# Redesigning a Minibinder Surface Against a Restriction Endonuclease Subunit S

The target is restriction endonuclease subunit S from Bacillota, possibly one domain of it.

Target sequence: MIARLEEICAINMGQSPDSSTYNEDGNGLPFFQGNADFGEIYPAVRMWCSEPTKIAREKDILISVRAPIGALNIANCECCIGRGLAALTVNEDICAQEYLWHALSGKVDELNSKGTGSTFKAINKKTL

Starting binder sequence: MRITLEELERLLANADYYQHEYDEETGVTVYLVTYRDENGRAWLALVIVDPDGNAIMMDVPLN

Predicted starting complex, target first:
């Protein structure tokens, strides 16, 4: 049984809200800006956004699109995602999110274990 | 897995379906691609391309 791609999943790039809407008081949605927010499986909430721009759904697979590119986590709640992330929304009617998470995580682990596979260099790497 | 832009072009040309998103601030492009290998097995590929043209691909079987 082969489904069309748009029926399997969709990808959305994050969009950072205006910094004036950021808070540490829990106003609005949890805000994840990038890989720095990632835990082993689920991101840690350190910031909220009162006027979210791009919203990821609970269970979306979060992908770092800045260094380290390709790192993965799972959104454990409805959240705002910033420019350092993309969200992959899985159509559970067609494909199990758990399968896709496990399979993709295995690919990331494989890339890291080969010893030459650092992720792509961040475009805005700081210089001293 | 690192791939060349030529390999990416061939992947997209032979894809069953694909979609992509581009971040104007970083120049990063992300592709989500379904394709079939020589045995007819379906795959989902996630390809991330940085602004310098370096591409990595993570593909997984769908069936």
């Amino acid at each position: 049984m082969i489904a069309r791609l748009e029926e399997i999943c969709a990808i959305n790039m994050g969009q950072s809200p205006d910094s004036s809407t950021y808070n540490e008081d829990g106003n609005g949605l949890p805000f994840f800006q990038g890989n720095a927010d990632f835990g082993e499986i689920y991101p840690a909430v350190r910031m909220w956004c009162s006027e979210p721009t791009k919203i990821a759904r609970e269970k979306d697979i979060l992908i770092s699109v800045r260094a380290p590119i390709g790192a993965l986590n799972i959104a454990n709640c409805e959240c705002c995602i910033g420019r350092g992330l993309a969200a992959l929304t899985v159509n559970e009617d067609i494909c199990a999110q758990e399968y896709l998470w496990h399979a993709l995580s295995g690919k990331v682990d494989e890339l890291n274990s080969k010893g030459t596979g650092s992720t792509f260099k961040a475009i805005n790497k700081k210089t001293l | 897995m690192r791939i060349t832009l030529e390999e990416l072009e061939r992947l997209l040309a032979n894809a069953d379906y694909y979609q992509h998103e581009y971040d104007e601030e970083t120049g990063v492009t992300v592709y989500l691609v379904t394709y079939r290998d020589e045995n007819g097995r379906a795959w989902l590929a996630l390809v991330i391309v940085d602004p310098d043209g370096n591409a990595i691909m993570m593909d997984v079987p769908l069936n």

Every structure, contact and effect on binding described here comes from a prediction model, not from a laboratory test.

## The first strand's charged end and the outer strands

The first design combines Asp23Trp and Asn54Met. Asp23, on the binder's first strand, forms a salt bridge with the target's Arg66. Asn54, on the fourth strand, packs against the target's Phe120. The predicted effect of Asp23Trp with Asn54Met on binding is unfavorable, so the starting design remains the current lead. The model finds no placement it trusts, so the new contacts can't be read. A likely factor is that tryptophan has no negative charge to offer Arg66.

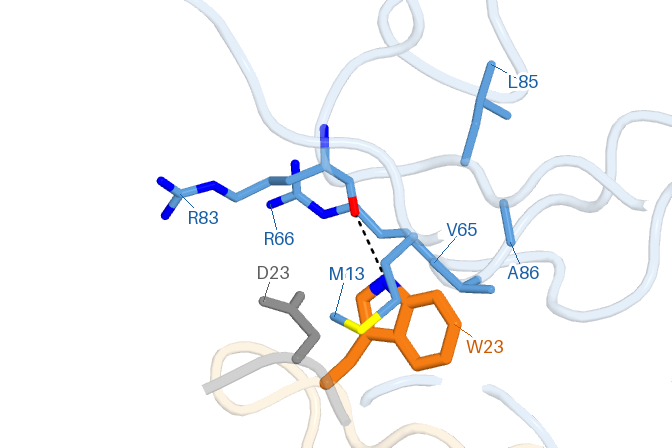
Asp23Trp, with the old side chain in gray, the new one in orange and target residues including Met13, Arg66 and Arg83 in blue. Only one of the repeated predictions is pictured each time, with dashes for its possible hydrogen bonds; some don't hold up in repeat predictions, and the text doesn't count them.

The next design carries Pro51Glu and Asn54Leu. Pro51 sits in a loop with no lasting contact to the target, while Asn54 again rests on Phe120. Under this pair, predicted binding to the target is about the same, and the lead isn't replaced. Glu51 still finds no partner, and Leu54 moves from Phe120 to the target's Leu128. The binder also shifts: Asp16 now meets Leu5, the Gln19 side chain hydrogen-bonds to the backbone of Ile11, and Met58 reaches Val108, but Leu32 loses Leu5. These gains and losses may roughly cancel.

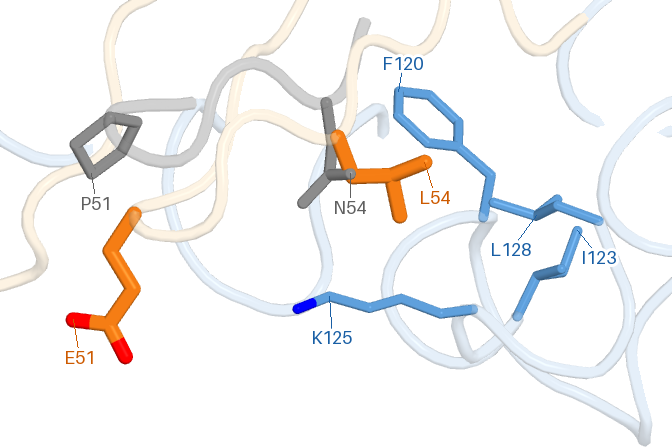
Asn54Leu and Pro51Glu, shown near the target's Phe120, Ile123, Lys125 and Leu128.

Ile48Leu and Val60Arg come next. Ile48, on the third strand, packs against the target's Ile69 and Phe120. Val60, on the fourth, lies against Ala103 and Leu104. When the two are introduced into the current lead, predicted binding is weakened, and neither is kept. Again the model offers no reliable pose. Arginine probably suits position 60 poorly, since it brings charge and bulk to a spot lined by alanine and leucine, though Ile48Leu could contribute too.

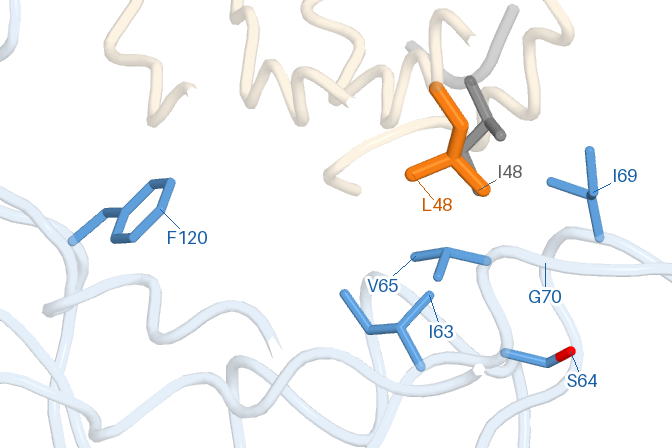
Ile48Leu, with the target's Ile63, Ile69 and Phe120 among the residues drawn.

## The first strand and the middle of the sheet

This design makes four changes: Tyr17Phe, Ala42Met, Leu44Arg and Leu62Met. Tyr17, on the first strand, packs against the target's Leu5. Ala42, on the third, has no lasting contact. Leu44, nearby on the same strand, covers Cys9 and Leu100, and Leu62, in the final loop, just grazes Ile8. If I had to sum up the predicted effect of the set in a word, it'd be worse, and by a large margin. The lead stays as it was. No trustworthy pose emerges. The likeliest culprit is Arg44, a charged side chain where leucine had faced largely nonpolar neighbors, but the four changes aren't separated.

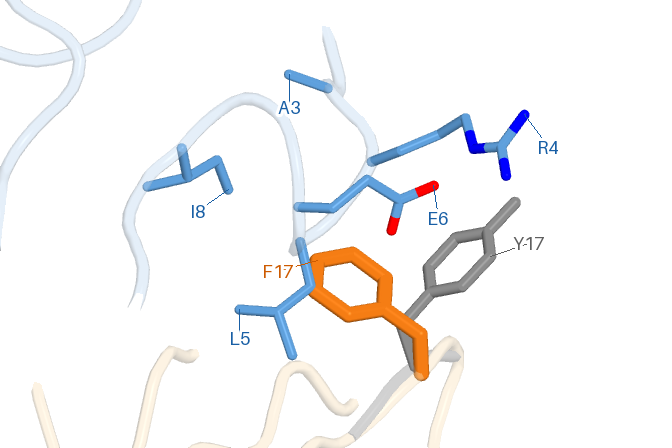
Tyr17Phe, with the variant laid onto the earlier design's pose, near the target's Arg4, Leu5 and Glu6.

Glu21Leu and Glu25His are tried together. Glu21, on the first strand, packs against the target's Met13. Glu25, in the loop that follows, forms salt bridges with Arg66 and Arg83 and also lies against Arg83. The predicted effect of Glu21Leu with Glu25His on binding is unfavorable, and the lead is unchanged. The model can't place this variant with confidence. Histidine is mostly neutral at ordinary pH, so it may answer the two arginines less well than glutamate does.

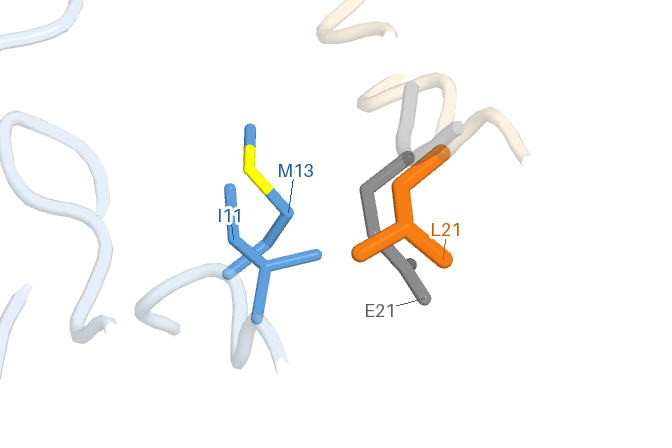
Glu21Leu, facing the target's Ile11 and Met13.

The following design joins Glu21Phe, Glu25Trp, Leu32Tyr and Ile48Val. Glu21 and Glu25 hold the contacts just described, and Ile48 still covers Ile69 and Phe120. Leu32, in the second strand, packs against five target residues: Leu5, Cys9, Ala10, Ile11 and Leu88. Under these four mutations, predicted binding to the target is far worse, and none is carried forward. The new contacts remain unknown for want of a dependable pose. One plausible cause is Tyr32, which puts a polar hydroxyl and extra bulk into a mostly nonpolar pocket.

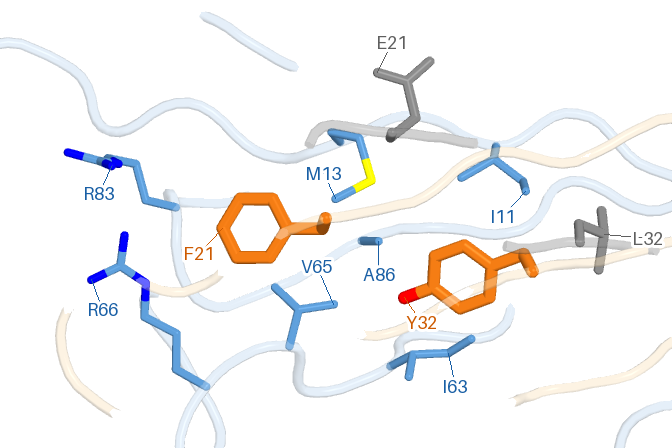
Leu32Tyr and Glu21Phe, with the target's Ile11, Met13, Arg66 and Arg83 among the residues drawn.

Next come Met1Lys, Tyr17Lys, Val28Tyr and Leu62Gln. Tyr17 packs against Leu5. The other three touch the target lightly: Met1 at Leu111, Val28 at Val65 and Leu62 at Ile8. When all four are introduced into the current lead, predicted binding is weakened severely, and the lead stands. No pose is firm enough to interpret. The two lysines add positive charge opposite a target surface already rich in arginine and lysine, which may be part of the problem.

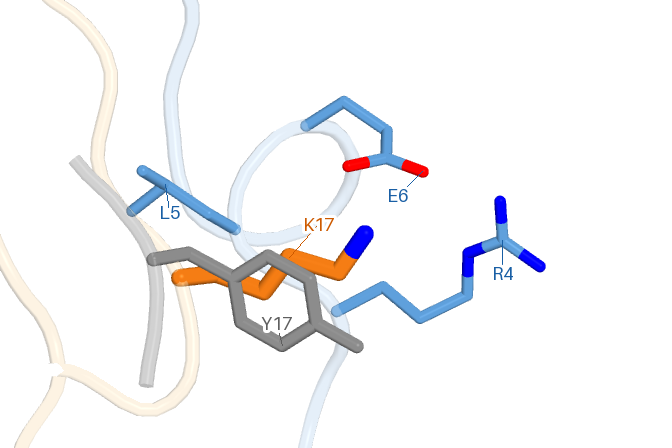
Tyr17Lys, near the target's Arg4, Leu5 and Glu6.

## The first helix and the start of the sheet

Arg10Glu and Tyr17Glu make up this design. Arg10, on the first helix, has no lasting contact with the target, and Tyr17 still packs against Leu5. If I had to sum up the predicted effect of the pair in a word, it'd be better. Both mutations are kept, making this the current lead. Glu10 brushes Phe120 and Ile123. Glu17 packs against Arg4 and Leu5, and its side chain hydrogen-bonds to the backbone of Leu5. The binder also shifts, bringing Met1, Ile3 and Glu7 onto Phe120. Negative charge beside Arg4 is a reasonable explanation, though the two changes aren't tested apart.

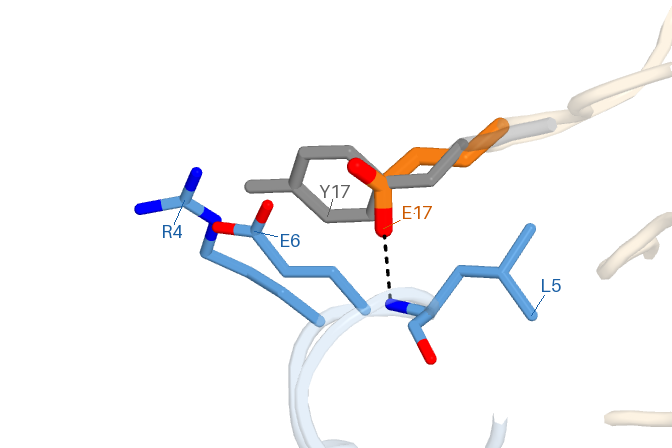
Tyr17Glu, near the target's Arg4, Leu5 and Glu6.

Glu17Asp, Gln19Arg and Val60Met are now added to that lead. Glu17 holds Arg4 and Leu5 as just described, Gln19 packs against Leu5, and Val60 covers Ala103 and Leu104. The predicted effect of the three on binding is strongly unfavorable, so Glu17, Gln19 and Val60 all stay. Asp17 keeps its hydrogen bond and its contact with Leu5 but loses Arg4, perhaps because its side chain is shorter. Arg19 gains a salt bridge with the target's Glu6. Met60 touches Tyr99, Leu100 and Ala103 but no longer Leu104, and Leu44 drops Leu100. These modest changes don't fully explain so large a loss.

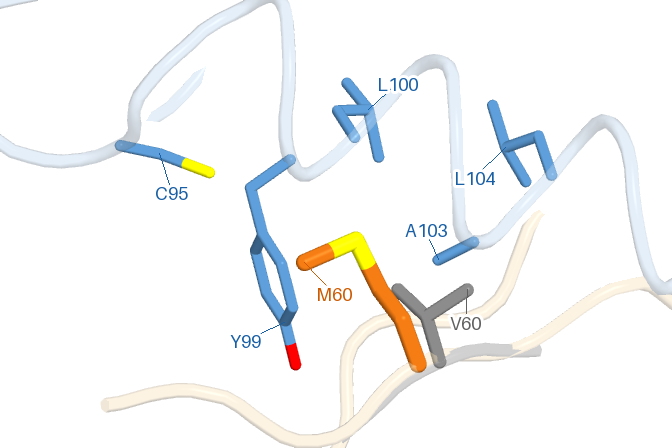
Val60Met, with the target's Tyr99, Leu100, Ala103 and Leu104 among the residues drawn.

The next design holds Glu7Gln, Asp16Phe and Thr26Leu. Glu7, on the first helix, packs against Phe120. Asp16, at the start of the first strand, skims Ile2, and Thr26, in the loop after that strand, lies on Arg66. Under these mutations, predicted binding to the target is better, and all three join the current lead. Gln7 keeps Phe120, Phe16 settles on Met1 and Ile2, and Leu26 covers both Arg66 and Arg83. Arg2 gains Leu111 and Asp23 packs against Arg83, while Val28 loses Val65 and Thr34 loses Leu5. A large aromatic ring probably suits Met1 and Ile2 better than a charged aspartate does.

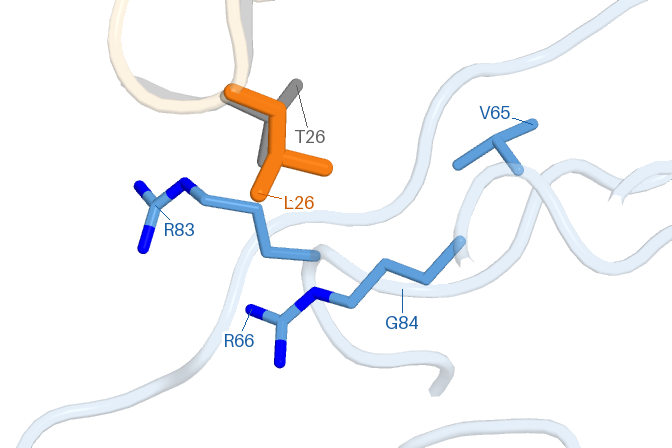
Thr26Leu, near the target's Val65, Arg66, Arg83 and Gly84.

Four mutations follow: Gln7Lys, Tyr18His, Asp23Gln and Leu46Phe. Gln7 packs against Phe120, and Tyr18 lightly touches Leu5. Asp23 now forms its salt bridge with Arg83, and Leu46, on the third strand, covers Ile63. When the set is introduced into the current lead, predicted binding is weakened by a large amount, and the lead is retained. Lys7 loses Phe120, while His18 still only grazes Leu5. Gln23 touches Met13 and Arg83, and its side chain hydrogen-bonds to the backbone of Arg83. Phe46 adds Ile11 to Ile63. The binder shifts so that Glu21 gains Ile11, but Val30 loses Ile11 and Leu32 loses Cys9 and Ala10. Neutral glutamine can't replace the salt bridge, which may account for some of the drop.

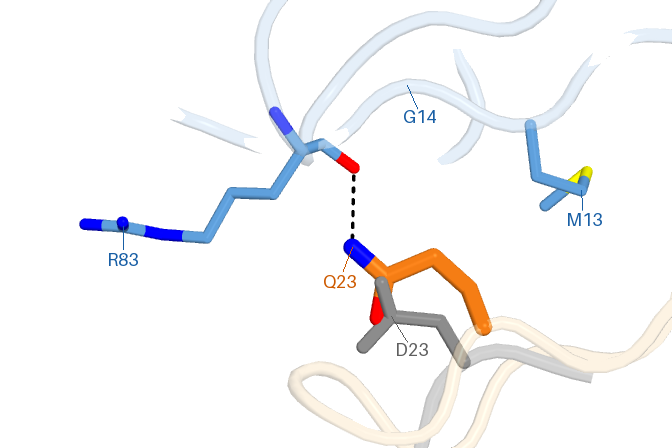
Asp23Gln, near the target's Met13, Gly14 and Arg83.

## The second and third strands

Leu11Tyr, Glu21Gln and Leu32Val are tested together. Leu11, on the first helix, packs against Ile123, and Glu21 against Met13. Leu32 covers Leu5, Cys9, Ala10 and Leu88. If I had to sum up the predicted effect of the trio in a word, it'd be worse, and the lead holds. Tyr11 reaches Phe120 and Ile123, and its side chain hydrogen-bonds to the backbone of Lys121. Gln21 packs against Ile11 and Met13 and hydrogen-bonds to the backbone of both, while Gln19 does the same with Cys9. Yet Val32 keeps only Leu5 and adds Ile11, and Leu44 loses Cys9 and Leu100. Valine is smaller than leucine and probably fills this nonpolar pocket less completely.

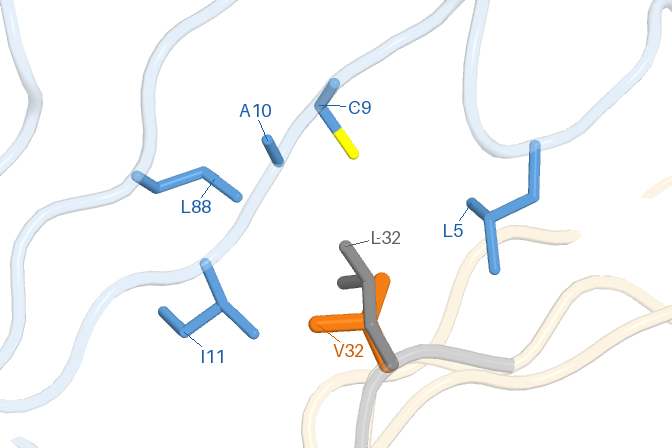
Leu32Val, near the target's Leu5, Cys9, Ala10, Ile11 and Leu88.

The next design pairs Asn14Tyr with Val30Tyr. Asn14, at the end of the first helix, lies on Lys125. Val30, on the second strand, packs against Ile11 and Met13. The predicted effect of the pair on binding is strongly unfavorable, and neither is kept. Both tyrosines touch the same target residues as their predecessors, but Leu32 loses Ala10 and Leu88. The bulk of Tyr30 may disturb the packing around it, although the contacts don't prove this.

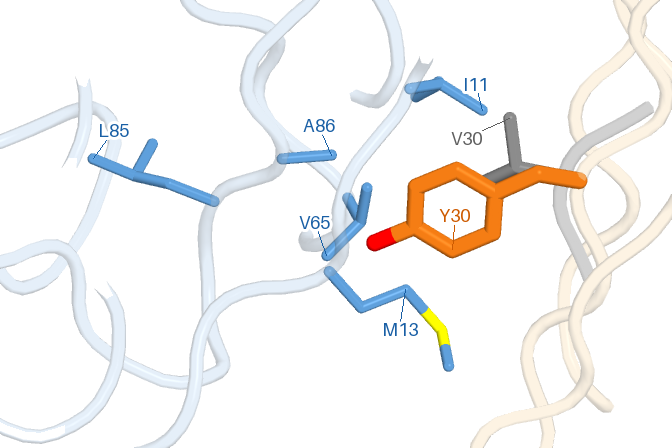
Val30Tyr, with the target's Ile11, Met13 and Val65 among the residues drawn.

Arg2Asn, Glu17Val, Gln19Val and Leu32Tyr come next. Arg2, near the binder's start, packs against Leu111. Glu17 forms a salt bridge with Arg4 and holds Leu5 through packing and a side-chain hydrogen bond to its backbone. Gln19 also packs against Leu5, and Leu32 fills the pocket described above. Under these four, predicted binding to the target is far worse, so the lead is unchanged. The model commits to no pose. Valine at 17 can form neither the salt bridge nor the side-chain hydrogen bond, a likely but unisolated cost.

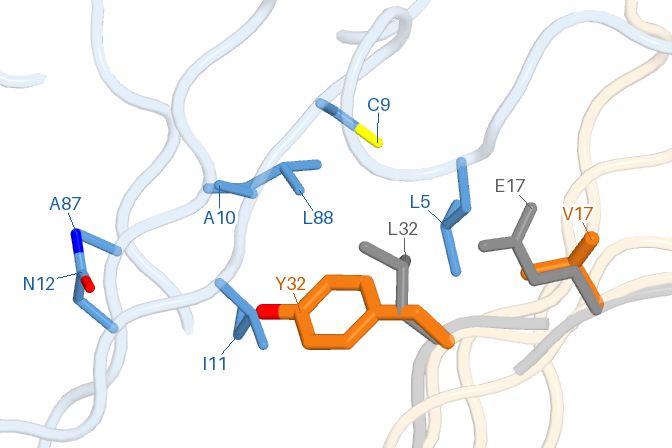
Leu32Tyr and Glu17Val, with the variant laid onto the earlier design's pose, near target residues including Leu5, Cys9, Ile11 and Leu88.

Gln7Glu, Val30Ile and Thr34Ile form another design. Gln7 packs against Phe120, Val30 against Ile11 and Met13, and Thr34, farther along the second strand, against Ile2. When they are introduced into the current lead, predicted binding is weakened, and all three are dropped. Glu7 and Ile30 keep the old contacts, and Ile34 even adds Leu5. The one recorded loss is Arg2 from Leu111. The contacts don't explain the result.

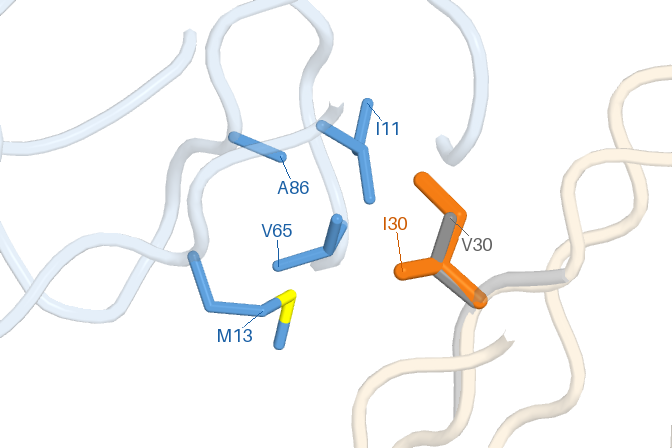
Val30Ile, near the target's Ile11, Met13, Val65 and Ala86.

Leu44Phe and Met58Leu are tried as a pair. Leu44, on the third strand, packs against Cys9 and Leu100, and Met58, on the fourth, against Lys107. If I had to sum up the predicted effect of the two in a word, it'd be better, and both become part of the current lead. Phe44 trades Leu100 for Leu5 while keeping Cys9, and Leu58 adds Val108 to Lys107. Thr34 gains Leu5 and Asp37 gains Lys121, though Leu32 gives up Cys9 and Ala10. The larger nonpolar ring at 44 may suit Leu5 and Cys9, but Met58Leu could matter as much.

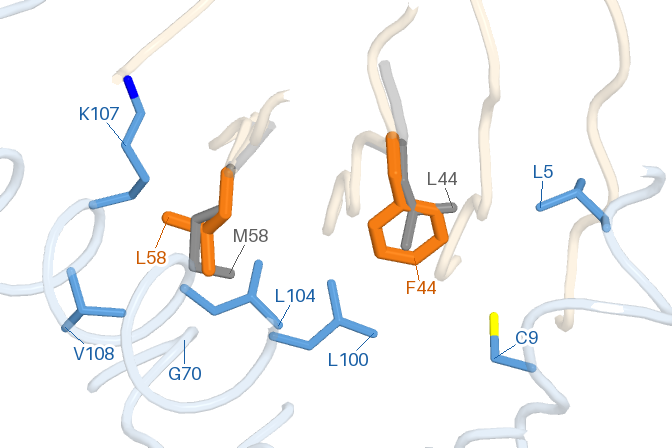
Met58Leu and Leu44Phe, with the target's Leu5, Cys9, Lys107 and Val108 among the residues drawn.

## The second strand's far end and the loop after it

This design makes four changes: Glu6Asp, Tyr35Phe, Arg36Leu and Pro51Ala. Glu6, on the first helix, and Pro51 have no lasting contact. Tyr35, on the second strand, packs against Lys121 and Ile123. Its neighbor Arg36 lies on Ile2 and pairs backbone to backbone with Asn124. The predicted effect of the four on binding is favorable, and all are carried forward in a new current lead. The contacts at these positions are unchanged, and Asp37 loses Lys121, so the contacts don't account for the gain. Leucine's nonpolar side chain may simply be a better match for Ile2 than arginine's charged one.

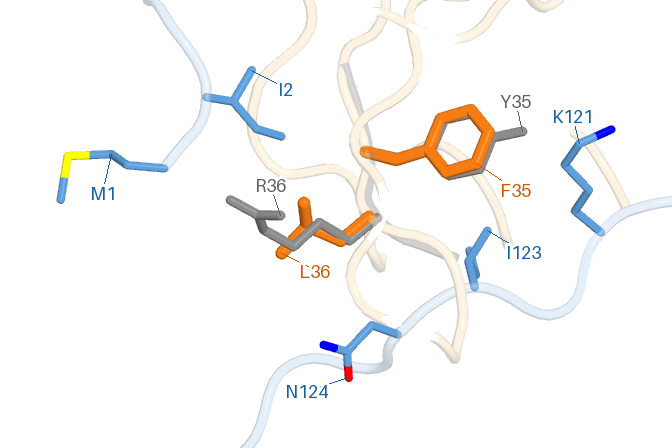
Arg36Leu and Tyr35Phe, near the target's Ile2, Lys121, Ile123 and Asn124.

Val33Leu and Glu38Ile are placed on that lead. Val33, on the second strand, lightly touches Leu5. Glu38, in the loop beyond, packs against Ala122 and shares a backbone-to-backbone hydrogen bond with it. Under this pair, predicted binding to the target is worse, and both are rejected. Neither new residue has a lasting contact. Asn14 loses Lys125, Thr34 loses Ile2, and Leu36 loses its backbone pairing with Asn124. This end of the binder seems to come away from the target, but the contacts don't show which mutation is responsible.

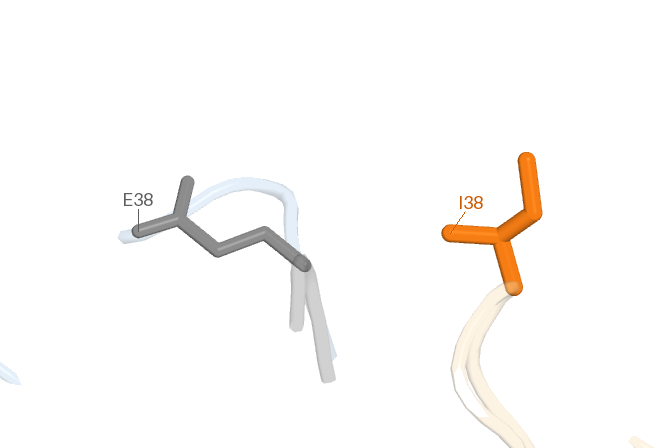
Glu38Ile, with the old binder laid onto the new pose and no target residue close enough to be drawn.

## The finished complex

The overall best is therefore the design that introduced Glu6Asp, Tyr35Phe, Arg36Leu and Pro51Ala on top of the earlier gains. It is predicted to bind far better than the starting design, and its modelled interface is confident.

Final binder sequence: MRITLDQLEELLANAFEYQHEYDEELGVTVYLVTFLDENGRAWFALVIVDADGNAIMLDVPLN

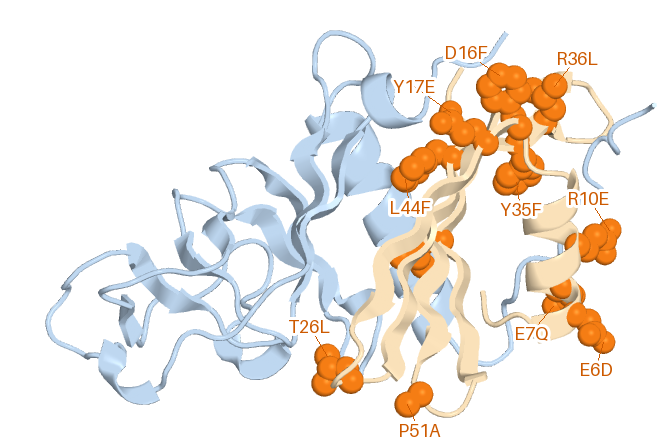
The whole final complex, with the target in pale blue, the binder in pale orange and the side chains that differ from the start as orange spheres.

## What this target wants from a binder

Every design here combines at least two mutations, so these lessons describe what the predictions favor, not proven effects of single residues.

The predictions favor a nonpolar center. Leu32 serves the pocket around Leu5, Ile11 and Leu88, and both valine and tyrosine there appear only in weaker designs. Val30 covers Ile11 and Met13, where isoleucine and tyrosine fare no better. Position 44 accepts leucine or phenylalanine beside Cys9, whereas arginine there belongs to a much weaker design. Val60 fits against Ala103 and Leu104, and arginine and methionine both coincide with losses.

Around that center, they favor acids facing the target's basic residues. Glu17 answers Arg4, Asp23 and Glu25 answer Arg83, and Asp59, never varied, pairs with Lys107 and Lys121. At 17, even the shorter aspartate accompanies a large loss, and no neutral replacement at 23 or 25 appears in an improved design.

At the edges, the favored design uses Phe16 and Leu36 against Ile2, Leu26 across Arg66 and Arg83, and Leu58 on Lys107 and Val108. It also keeps Glu38 beside Ala122. Position 51, which has no lasting contact, seems more tolerant.

What to avoid is mainly added positive charge at the interface, polar or oversized side chains in the central pocket, and neutral replacements for the acids that face arginine. A longer list of contacts is no guarantee either: several designs gain hydrogen bonds or packing and are still predicted to bind less well.